# Substitutions in a nanobody against 6-phosphogluconate dehydrogenase

The starting design was a 127-residue nanobody (VHH) set against the NAD(+)-dependent, decarboxylating 6-phosphogluconate dehydrogenase (gndA) of *Haloferax volcanii*. All structures and binding effects here were computed, not measured.

Target sequence: MQLGVIGLGRMGRIVVDRVLDAGHEVVAFDLSAEAVAAAADAGAEPADSVADLVDRLGDDKRIWLMVPAGDAVDATLDDLDPHLDGDDVVVDGGNSHFEESVRRAEACSAAYLDCGTSGGPAGAELGFSLMVGGPQWAYDELTPVFDAVATGPDGHGHMGDSGSGHYVKMVHNGVEYALMQAYGEGFELLAEGRYDLDLESVAKTWNNGAVIRSWLLELCEEAFREEGSDLGDVDDHVAGGSTGTWTVQEALEQEVPVPLIYQSLAERFGSRADDRFSRRLANRLRYGFGRHEVARKDD

Starting nanobody: QVQLVETGGGLVQPGGSLRLSCTASGFTFSKYAMNWVRQAPGKGLEWLSLISWSGGSTYYADSVKGRFTISRDNAKNTLYLQMNSLQPDDTAVYFCARITYKENPETGYDTYSFDYWGQGTQVTVSS

In silico complex, binder last:
Amino acid sequence: MQLGVIGLGRMGRIVVDRVLDAGHEVVAFDLSAEAVAAAADAGAEPADSVADLVDRLGDDKRIWLMVPAGDAVDATLDDLDPHLDGDDVVVDGGNSHFEESVRRAEACSAAYLDCGTSGGPAGAELGFSLMVGGPQWAYDELTPVFDAVATGPDGHGHMGDSGSGHYVKMVHNGVEYALMQAYGEGFELLAEGRYDLDLESVAKTWNNGAVIRSWLLELCEEAFREEGSDLGDVDDHVAGGSTGTWTVQEALEQEVPVPLIYQSLAERFGSRADDRFSRRLANRLRYGFGRHEVARKDD
Amino acid sequence: QVQLVETGGGLVQPGGSLRLSCTASGFTFSKYAMNWVRQAPGKGLEWLSLISWSGGSTYYADSVKGRFTISRDNAKNTLYLQMNSLQPDDTAVYFCARITYKENPETGYDTYSFDYWGQGTQVTVSS
């Protein structure tokens, strides 16, 4: 089939390349001329603008958006919408908040699929896991494209109504935070415990038959191989947290307890502070009732 | 060495018009999307408008739609902002900026980043 792709950053190029490799046709546009030229070198038909891309597509347009989340998605949809009708399909393969995806689905003249995309740069070789929300008929129409972009036939699924794709992806990232924290705590205990261990070997052994095997654990093995068991000079400041924060906010709104996800997010926030008021007060209170000597900052 | 130089700022009465220019050098201008951004006194940066590398797609913030028009002349390596119906709250330093991709380190998805900026040109709208 013929697919329009708008947004040719690293992940958008993976979509283009995989769809072309499956024998489909691609019309590609990006704000960067170099990105368009690279997609053309790979076999895509280049477009000079969103309007040009639309003109090159046939009836019943199928368009995949892989643009940065936020205003860029809305700007792209505003540019597209005068050319769209209810027989067309737009896939938002980016990382939007699910509520934005519901709003966009309601406003869009085409059928709108929100597609949570997991796998990052590894998707080039392995394919992605795709979590798709929106109209069932639109999902069914794009199955050949999802088959091409995903790891295989089981690597994509229709989650439910509009917003459910980005919603399920958001929750996946919340779970990922908790798993990363759990692995981190376990390996820290092993690293600081009573035995002198090769943590690459531990991770490798665990990932070959143990119940806790995972892709995350494979990445732990790789990290210890590349940095050593002490993680070399890797810093303990953990940035990010947007989708984990969204997961916690949604859990609070729905009154669903997610204590492991809450704690993992709190640990990330704590990693960014090195002078905690709460600890200074706790230390001072030990003097106030227990008569313990108070540690003072070195002046 | 990448350089962006804004010109065309100045003092204008409410309801007036100005045309800003941004001359680019040190890179292949026609390969990049470009922005206009402003900073009013005591306020943060406000994105205004974006234009694709070819000029074929343009985007505007709601605050300036219908009043401002972004354009480019790739043969002259110049970006333009035509500003009409100016009001006192349009008073700001106006910058042109080049867009590039940046990987979001948390998610692996791409984000936009502004890697090179001009020095800015002052626009003052006053009676």
């Amino acid at each position: 089939m013929q697919l329009g792709v708008i947004g040719l950053g690293r992940m958008g190029r993976i979509v283009v390349d995989r769809v072309l490799d499956a024998g489909h046709e691609v019309v590609a546009f990006d704000l960067s001329a170099e990105a368009v030229a690279a997609a053309a070198d790979a076999g895509a038909e280049p477009a000079d603008s969103v309007a040009d891309l639309v003109d090159r597509l046939g009836d019943d347009k199928r368009i995949w958006l892989m643009v940065p989340a936020g205003d860029a998605v809305d700007a792209t949809l505003d540019d597209l919408d005068p050319h769209l009708d209810g027989d067309d399909v737009v896939v938002d393969g980016g990382n939007s908040h699910f509520e934005e995806s519901v709003r966009r689905a309601e406003a869009c003249s085409a059928a709108y699929l929100d597609c949570g995309t997991s796998g990052g740069p590894a998707g080039a070789e392995l394919g992605f896991s795709l979590m798709v929300g929106g109209p069932q008929w639109a999902y069914d129409e794009l199955t050949p494209v999802f088959d091409a972009v995903a790891t295989g036939p089981d690597g994509h699924g229709h989650m439910g109504d509009s917003g459910s794709g980005h919603y399920v992806k958001m929750v996946h990232n919340g779970v990922e935070y908790a798993l990363m924290q759990a692995y981190g705590e376990g390996f820290e205990l092993l690293a600081e415990g009573r035995y002198d261990l090769d943590l690459e070997s531990v991770a490798k052994t665990w990932n070959n038959g143990a119940v806790i095997r995972s892709w995350l654990l494979e990445l732990c093995e790789e990290a210890f191989r590349e940095e050593g068991s002490d993680l070399g000079d890797v810093d303990d400041h953990v940035a990010g947290g947007s989708t984990g924060t969204w997961t916690v906010q949604e859990a609070l709104e729905q009154e669903v307890p997610v204590p492991l996800i809450y704690q993992s997010l709190a640990e990330r926030f704590g990693s960014r502070a090195d002078d905690r008021f709460s600890r200074r007060l706790a230390n001072r209170l030990r003097y106030g009732f227990g008569r313990h000597e108070v540690a003072r900052k070195d002046d | 060495q990448v350089q962006l130089v804004e010109t065309g700022g100045g003092l204008v009465q409410p309801g007036g018009s100005l045309r800003l220019s941004c001359t680019a050098s040190g890179f292949t201008f026609s390969k990049y999307a470009m922005n206009w951004v402003r900073q009013a006194p005591g306020k943060g940066l406000e994105w205004l408008s974006l234009i694709s590398w070819s000029g074929g797609s343009t985007y505007y913030a709601d605050s300036v739609k219908g009043r401002f028009t972004i354009s480019r002349d790739n043969a002259k390596n110049t970006l333009y902002l035509q500003m009409n119906s100016l009001q006192p709250d349009d008073t700001a330093v106006y910058f042109c900026a080049r867009i590039t991709y940046k990987e979001n380190p948390e998610t692996g998805y791409d984000t936009y980043s502004f890697d090179y900026w001009g020095q800015g040109t002052q626009v003052t709208v006053s009676s």

Numbering runs sequentially along each chain, without an antibody scheme.

The binder's A33 (CDR1), L50 and W53 (CDR2) and Y112 (CDR3) gathered around L31 in a target loop. CDR2 residues S57 and Y59 hydrogen-bonded to D79 on a target helix. In CDR3, Y101 hydrogen-bonded to target D30, E103 formed a salt bridge with target R10, and Y109 lay among target M11, M66, G94, N95 and T117.

## Round 1: D110R

Introducing D110R into the binder raised its predicted affinity for the target. In CDR3, aspartate had rested against target G9 and R10 and hydrogen-bonded to the R10 backbone. Arginine kept the G9 contact and formed a salt bridge with target D30, which lost its hydrogen bond to binder Y101. Replacing a negative charge near D30 with a positive one probably outweighed that loss. This variant became the working design.

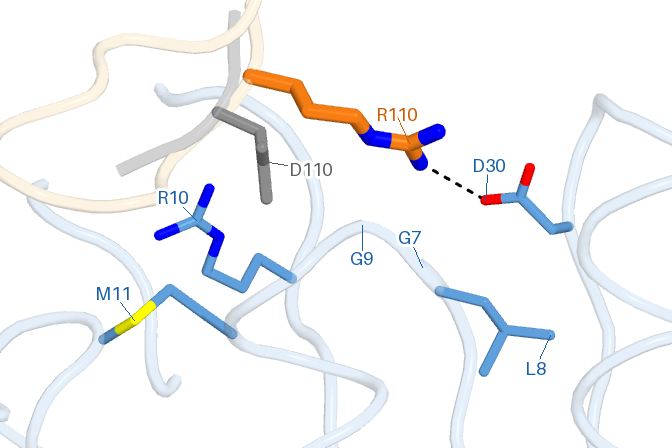
D110R, with the old side chain gray, the new one orange, and target residues including G9, R10 and D30 blue. The close-ups each come from a single predicted structure, whose polar contacts are dashed; the text counts only contacts that most of the models share.

## Round 2: I99T/R110E

Assessed for target binding, the I99T/R110E variant was predicted to bind less strongly than the working design. CDR3 residue 99 lost its faint contact with target L31. Glutamate at 110 recovered the contacts of the original aspartate, and binder Y101 again hydrogen-bonded to target D30, but the salt bridge was gone. An acid near D30 may have been the liability, though I99T was not tested alone. Neither substitution was kept.

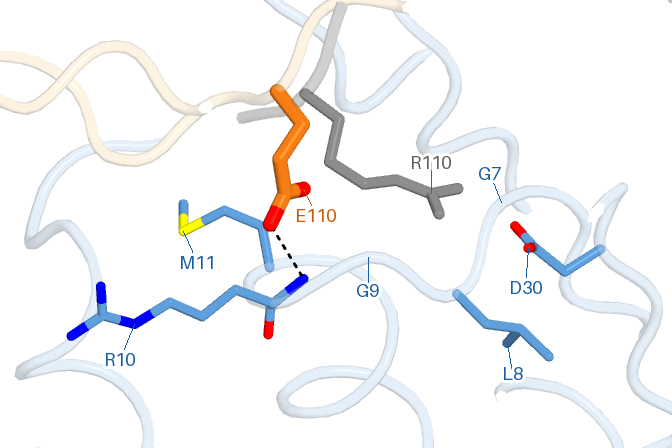
R110E beside target G7 through M11 and D30.

## Round 3: Y109I/R110L

Bearing Y109I/R110L, the binder was predicted to bind far less strongly than the working design. Isoleucine at 109 still met target M66 and G94 and added V67 and P68, but lost M11, N95 and tyrosine's hydrogen bond to the G93 backbone. Leucine at 110 touched target G9 without pairing with D30. The shorter, nonpolar isoleucine probably suited tyrosine's partly polar pocket poorly, although its cost could not be separated from that of R110L. Both were dropped.

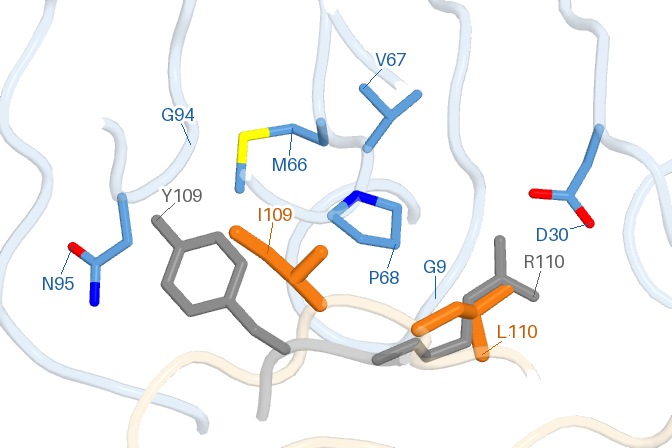
Y109I/R110L among target G9, D30, M66, V67, P68, G94 and N95.

## Round 4: I99T/R110S

According to the prediction, the I99T/R110S variant bound slightly worse than the working design. Binder T99 had no lasting contact, and S110 only grazed target P68. With the salt bridge gone, binder Y101 leaned on target D30 and hydrogen-bonded to it, perhaps compensating in part. The setback was milder than with glutamate in the same background, consistent with a neutral residue being easier to place near D30. The working design stood.

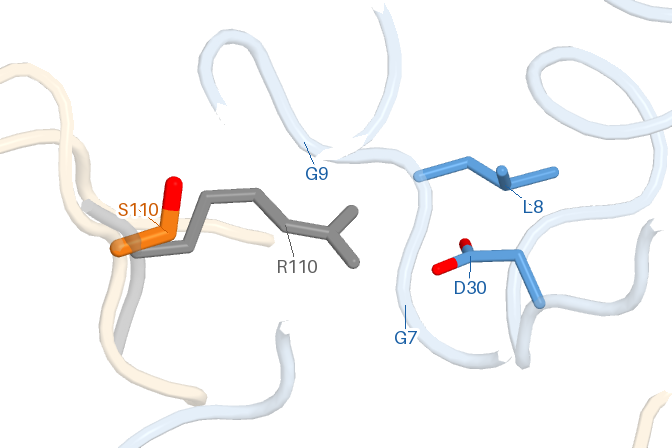
R110S near target G7, L8, G9 and D30.

## Round 5: P105Y

The modelled interface after P105Y was probably less stable than that of the working design. This CDR3 proline had only brushed target P121, and tyrosine found no steady partner. Binder E106 also came close to the like-charged target E176. That repulsion, or losing proline's restraint on the loop, might account for the result. Proline was retained.

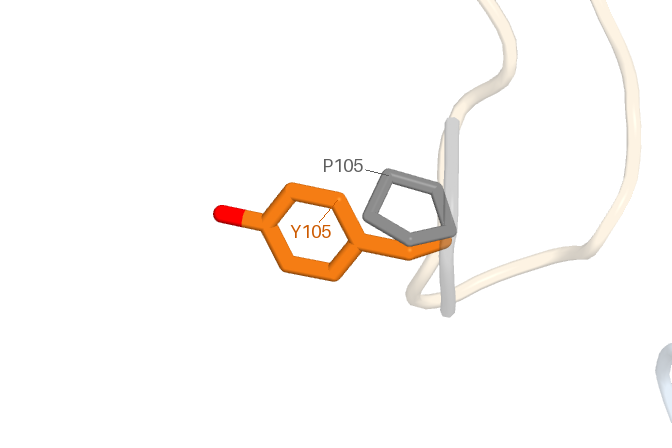
P105Y, with no target residue close enough to be drawn.

## Round 6: I99T/R110V

Introducing I99T/R110V slightly raised predicted affinity over the working design. Binder T99 again lost touch with target L31. Valine at 110 gave up the salt bridge but settled against target P68, while binder Y101 contacted and hydrogen-bonded to target D30.

Rounds 2 and 4 also carried I99T, so together these variants isolated position 110: valine fared best, then serine, then glutamate. A compact hydrophobic group plausibly suited the proline ring while leaving D30 available to the tyrosine. Both substitutions entered the working design.

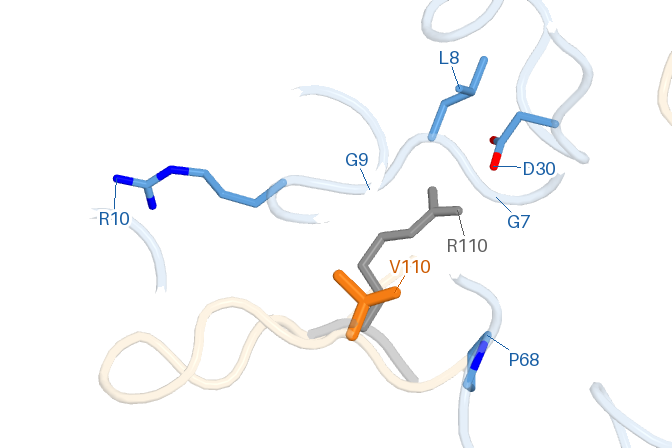
R110V with target G7 through R10, D30 and P68.

## Round 7: S30R/Y116V

When target binding was computed for S30R/Y116V, the variant bound about as strongly as the working design. CDR1 residue 30 skimmed target A33 as either serine or arginine, and CDR3 residue 116 made no sustained contact in either form. Binder S57 lost its hydrogen bond to target D79 without evident net cost. Both substituted positions appeared peripheral, and neither change was kept.

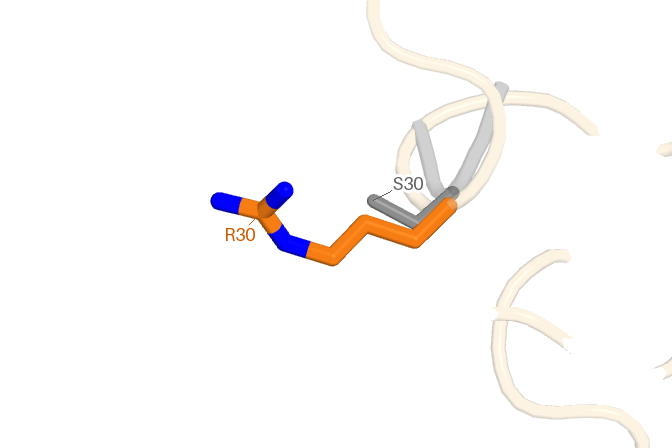
S30R, with no target residue near enough to appear.

## Round 8: E106F/V110S/Y116S

Bearing E106F/V110S/Y116S, the binder was expected to bind less strongly than the working design. Binder E106 had initially hydrogen-bonded to target Y177 and the G241 backbone, but by now only grazed G120 and P121, as did phenylalanine. Binder residue 116 remained uninvolved. Serine at 110 loosened the contact with target P68, a plausible cause given rounds 4 and 6, though the other substitutions may have contributed. All were discarded.

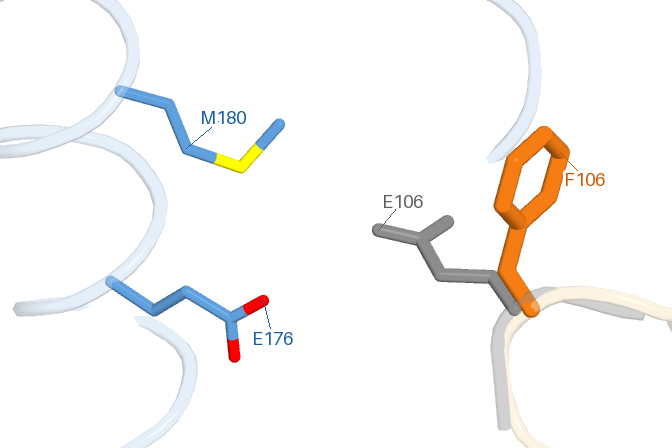
E106F with target E176 and M180.

## Round 9: L50R/V110T/S113T

According to the prediction, L50R/V110T/S113T bound worse than the working design. Arginine at 50 still lay against target L31, but brought a charge to that hydrophobic contact. Threonine at 110, shaped like valine but more polar, scarcely reached target P68. Either change could have hurt, while CDR3 residue 113 had no stable contact before or after. A new salt bridge between binder K65 and target D78 did not rescue the variant, which was set aside.

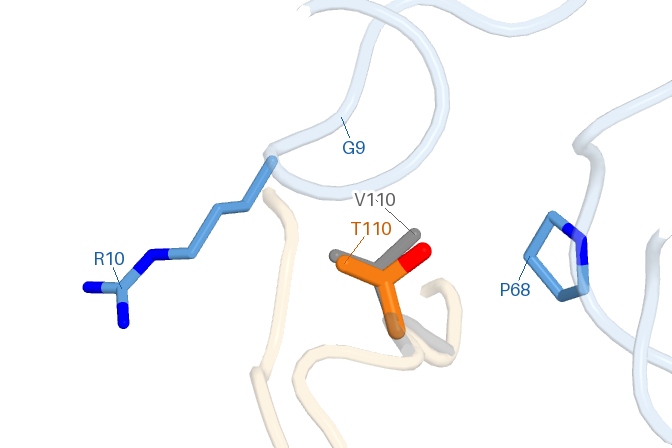
V110T beside target G9, R10 and P68.

## Round 10: A33S/T99L/Y101F

The modelled interface after A33S/T99L/Y101F was more stable than that of the working design. The substitutions converged on target L31. Binder S33 exchanged alanine's nonpolar contact for a hydrogen bond to the L31 backbone, and L99 reached the leucine where threonine had not. Binder F101 gave up tyrosine's hydrogen bond and contact with target D30, lying against L31 and S32 instead. Binder W53 also gained contact with target F29 and V36.

Fuller enclosure of L31 was a likely explanation, although no single substitution could be credited. All three joined the working design.

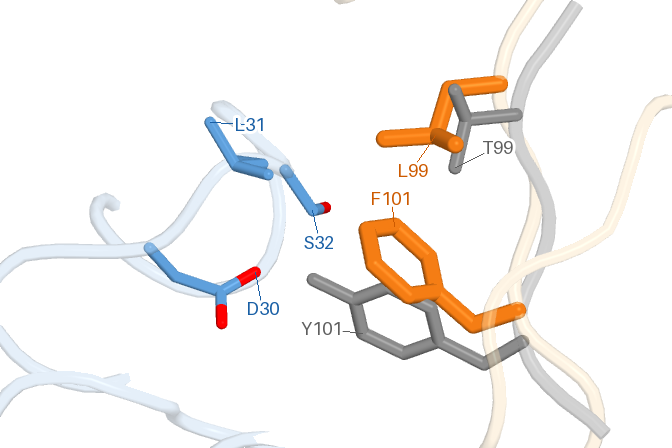
Y101F and T99L with target D30, L31 and S32.

## Round 11: E103W

Introducing E103W into the working design lowered its predicted affinity. Tryptophan still rested against target R10 but could not replace glutamate's salt bridge. Binder Y109 also exchanged its contacts with target G93 and G94 for hydrogen bonds to K169 and the T117 backbone, and binder W53 lost target V36. Charge pairing seemed to suit R10 better than aromatic bulk, though these shifts may also have mattered. Glutamate stayed.

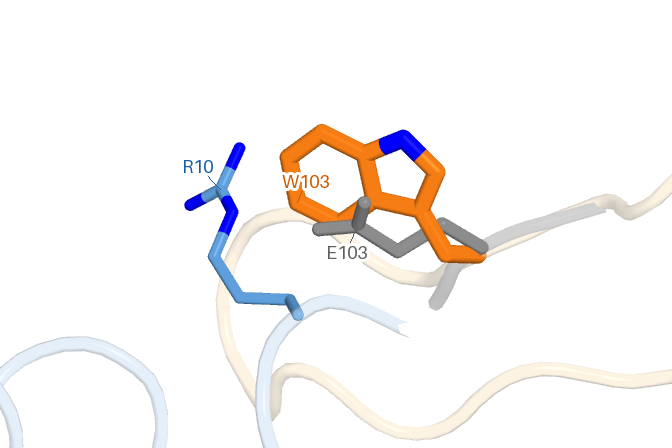
E103W next to target R10.

## Round 12: G56L

Assessed for target binding, the G56L variant was predicted to bind about as strongly as the working design. The CDR2 glycine had hardly met target S49, whereas leucine lay against both D48 and S49. However, binder S54 no longer nestled against target D48, and binder S57 lost its hydrogen bond to the target V50 backbone. Gains and losses may have cancelled, and glycine was retained.

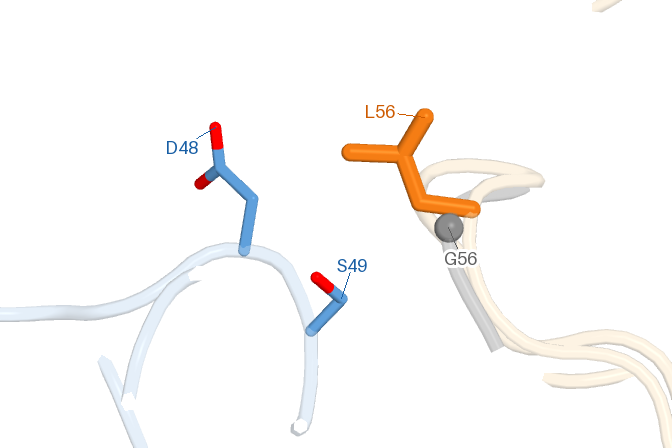
G56L alongside target D48 and S49.

## Round 13: V110R/S113T/Y116V

Bearing V110R/S113T/Y116V, the binder bound with essentially unchanged predicted strength. Arginine traded valine's contact with target P68 for contact with G9 and a salt bridge to D30. Binder residues 113 and 116 again had no steady partners. Along with the narrow margin in round 6, this suggested that arginine and valine offered comparable ways to use position 110. The working design was left as it was.

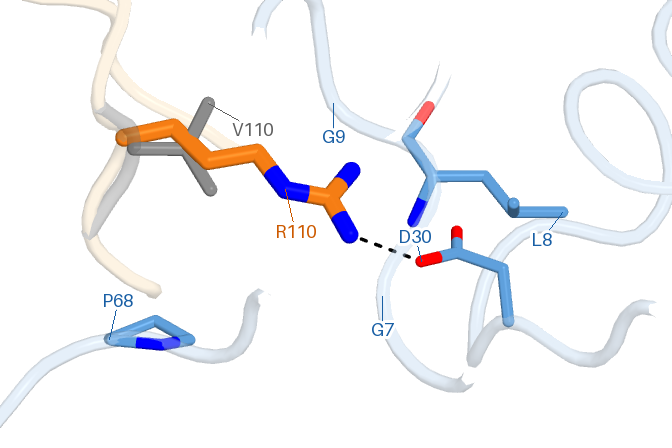
V110R among target G7, L8, G9, D30 and P68.

## Round 14: S33A/L99T/F101R

According to the prediction, S33A/L99T/F101R bound worse than the working design. Binder A33 touched target L31 without the backbone hydrogen bond, and T99 fell out of contact. Arginine at 101 left target L31 and S32 for a salt bridge with D30 and a hydrogen bond to the L8 backbone. Binder W53 lost target F29 and V36, and binder Y112 lost target A72. The new polar contacts apparently could not repay the looser fit around L31. The substitutions were not kept.

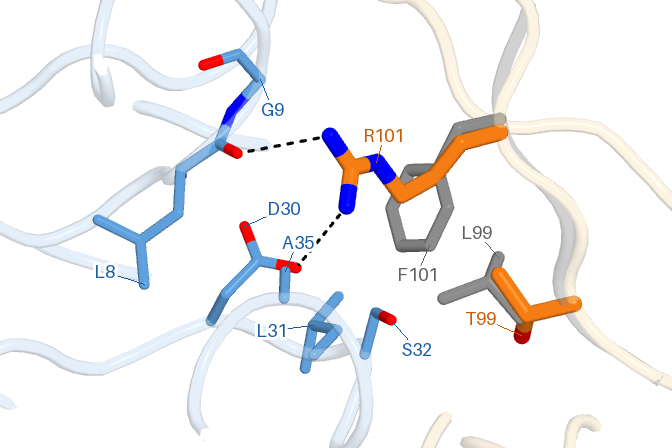
F101R and L99T with target L8, G9, D30, L31, S32 and A35.

## The resulting design: A33S/I99L/Y101F/D110V

The best design overall came from round 10. It was predicted to bind far better than the starting nanobody, and its interface was modelled with confidence.

Final nanobody: QVQLVETGGGLVQPGGSLRLSCTASGFTFSKYSMNWVRQAPGKGLEWLSLISWSGGSTYYADSVKGRFTISRDNAKNTLYLQMNSLQPDDTAVYFCARLTFKENPETGYVTYSFDYWGQGTQVTVSS

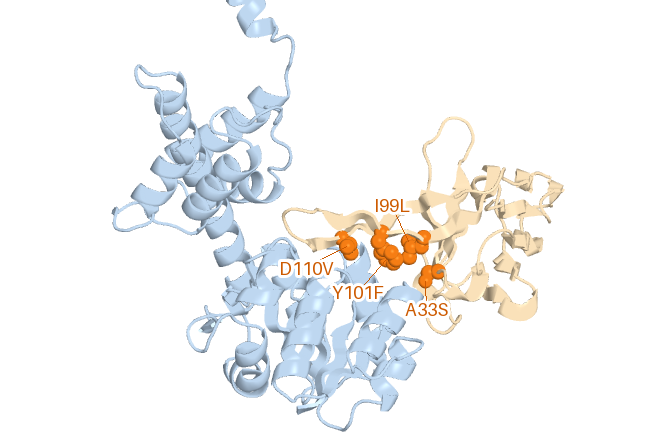
The final complex, with the target pale blue, the binder pale orange, and side chains that differ from the start as orange spheres.

## What this target wants from a binder

The predictions favored a hydrophobic enclosure of target L31, built from binder L50, W53, L99, F101 and Y112, with S33 hydrogen-bonding to its backbone. They also favored an acid at binder 103 facing target R10, and tyrosine at 109 reaching target M11, M66 and the G93 backbone. Position 110 did well with either valine against target P68 or arginine paired with target D30. Binder S54, S57 and Y59 supplied hydrogen bonds to target D48, V50 and D79, but were never varied.

The predictions argued against an acid or a small polar residue at binder 110, tryptophan at 103 and, less surely, tyrosine in place of P105. Isoleucine at 109 and arginine at 50 or 101 also looked worth avoiding, though each was tried only in combination. Variants with changes at binder 30, 56, 113 or 116 brought no predicted gain.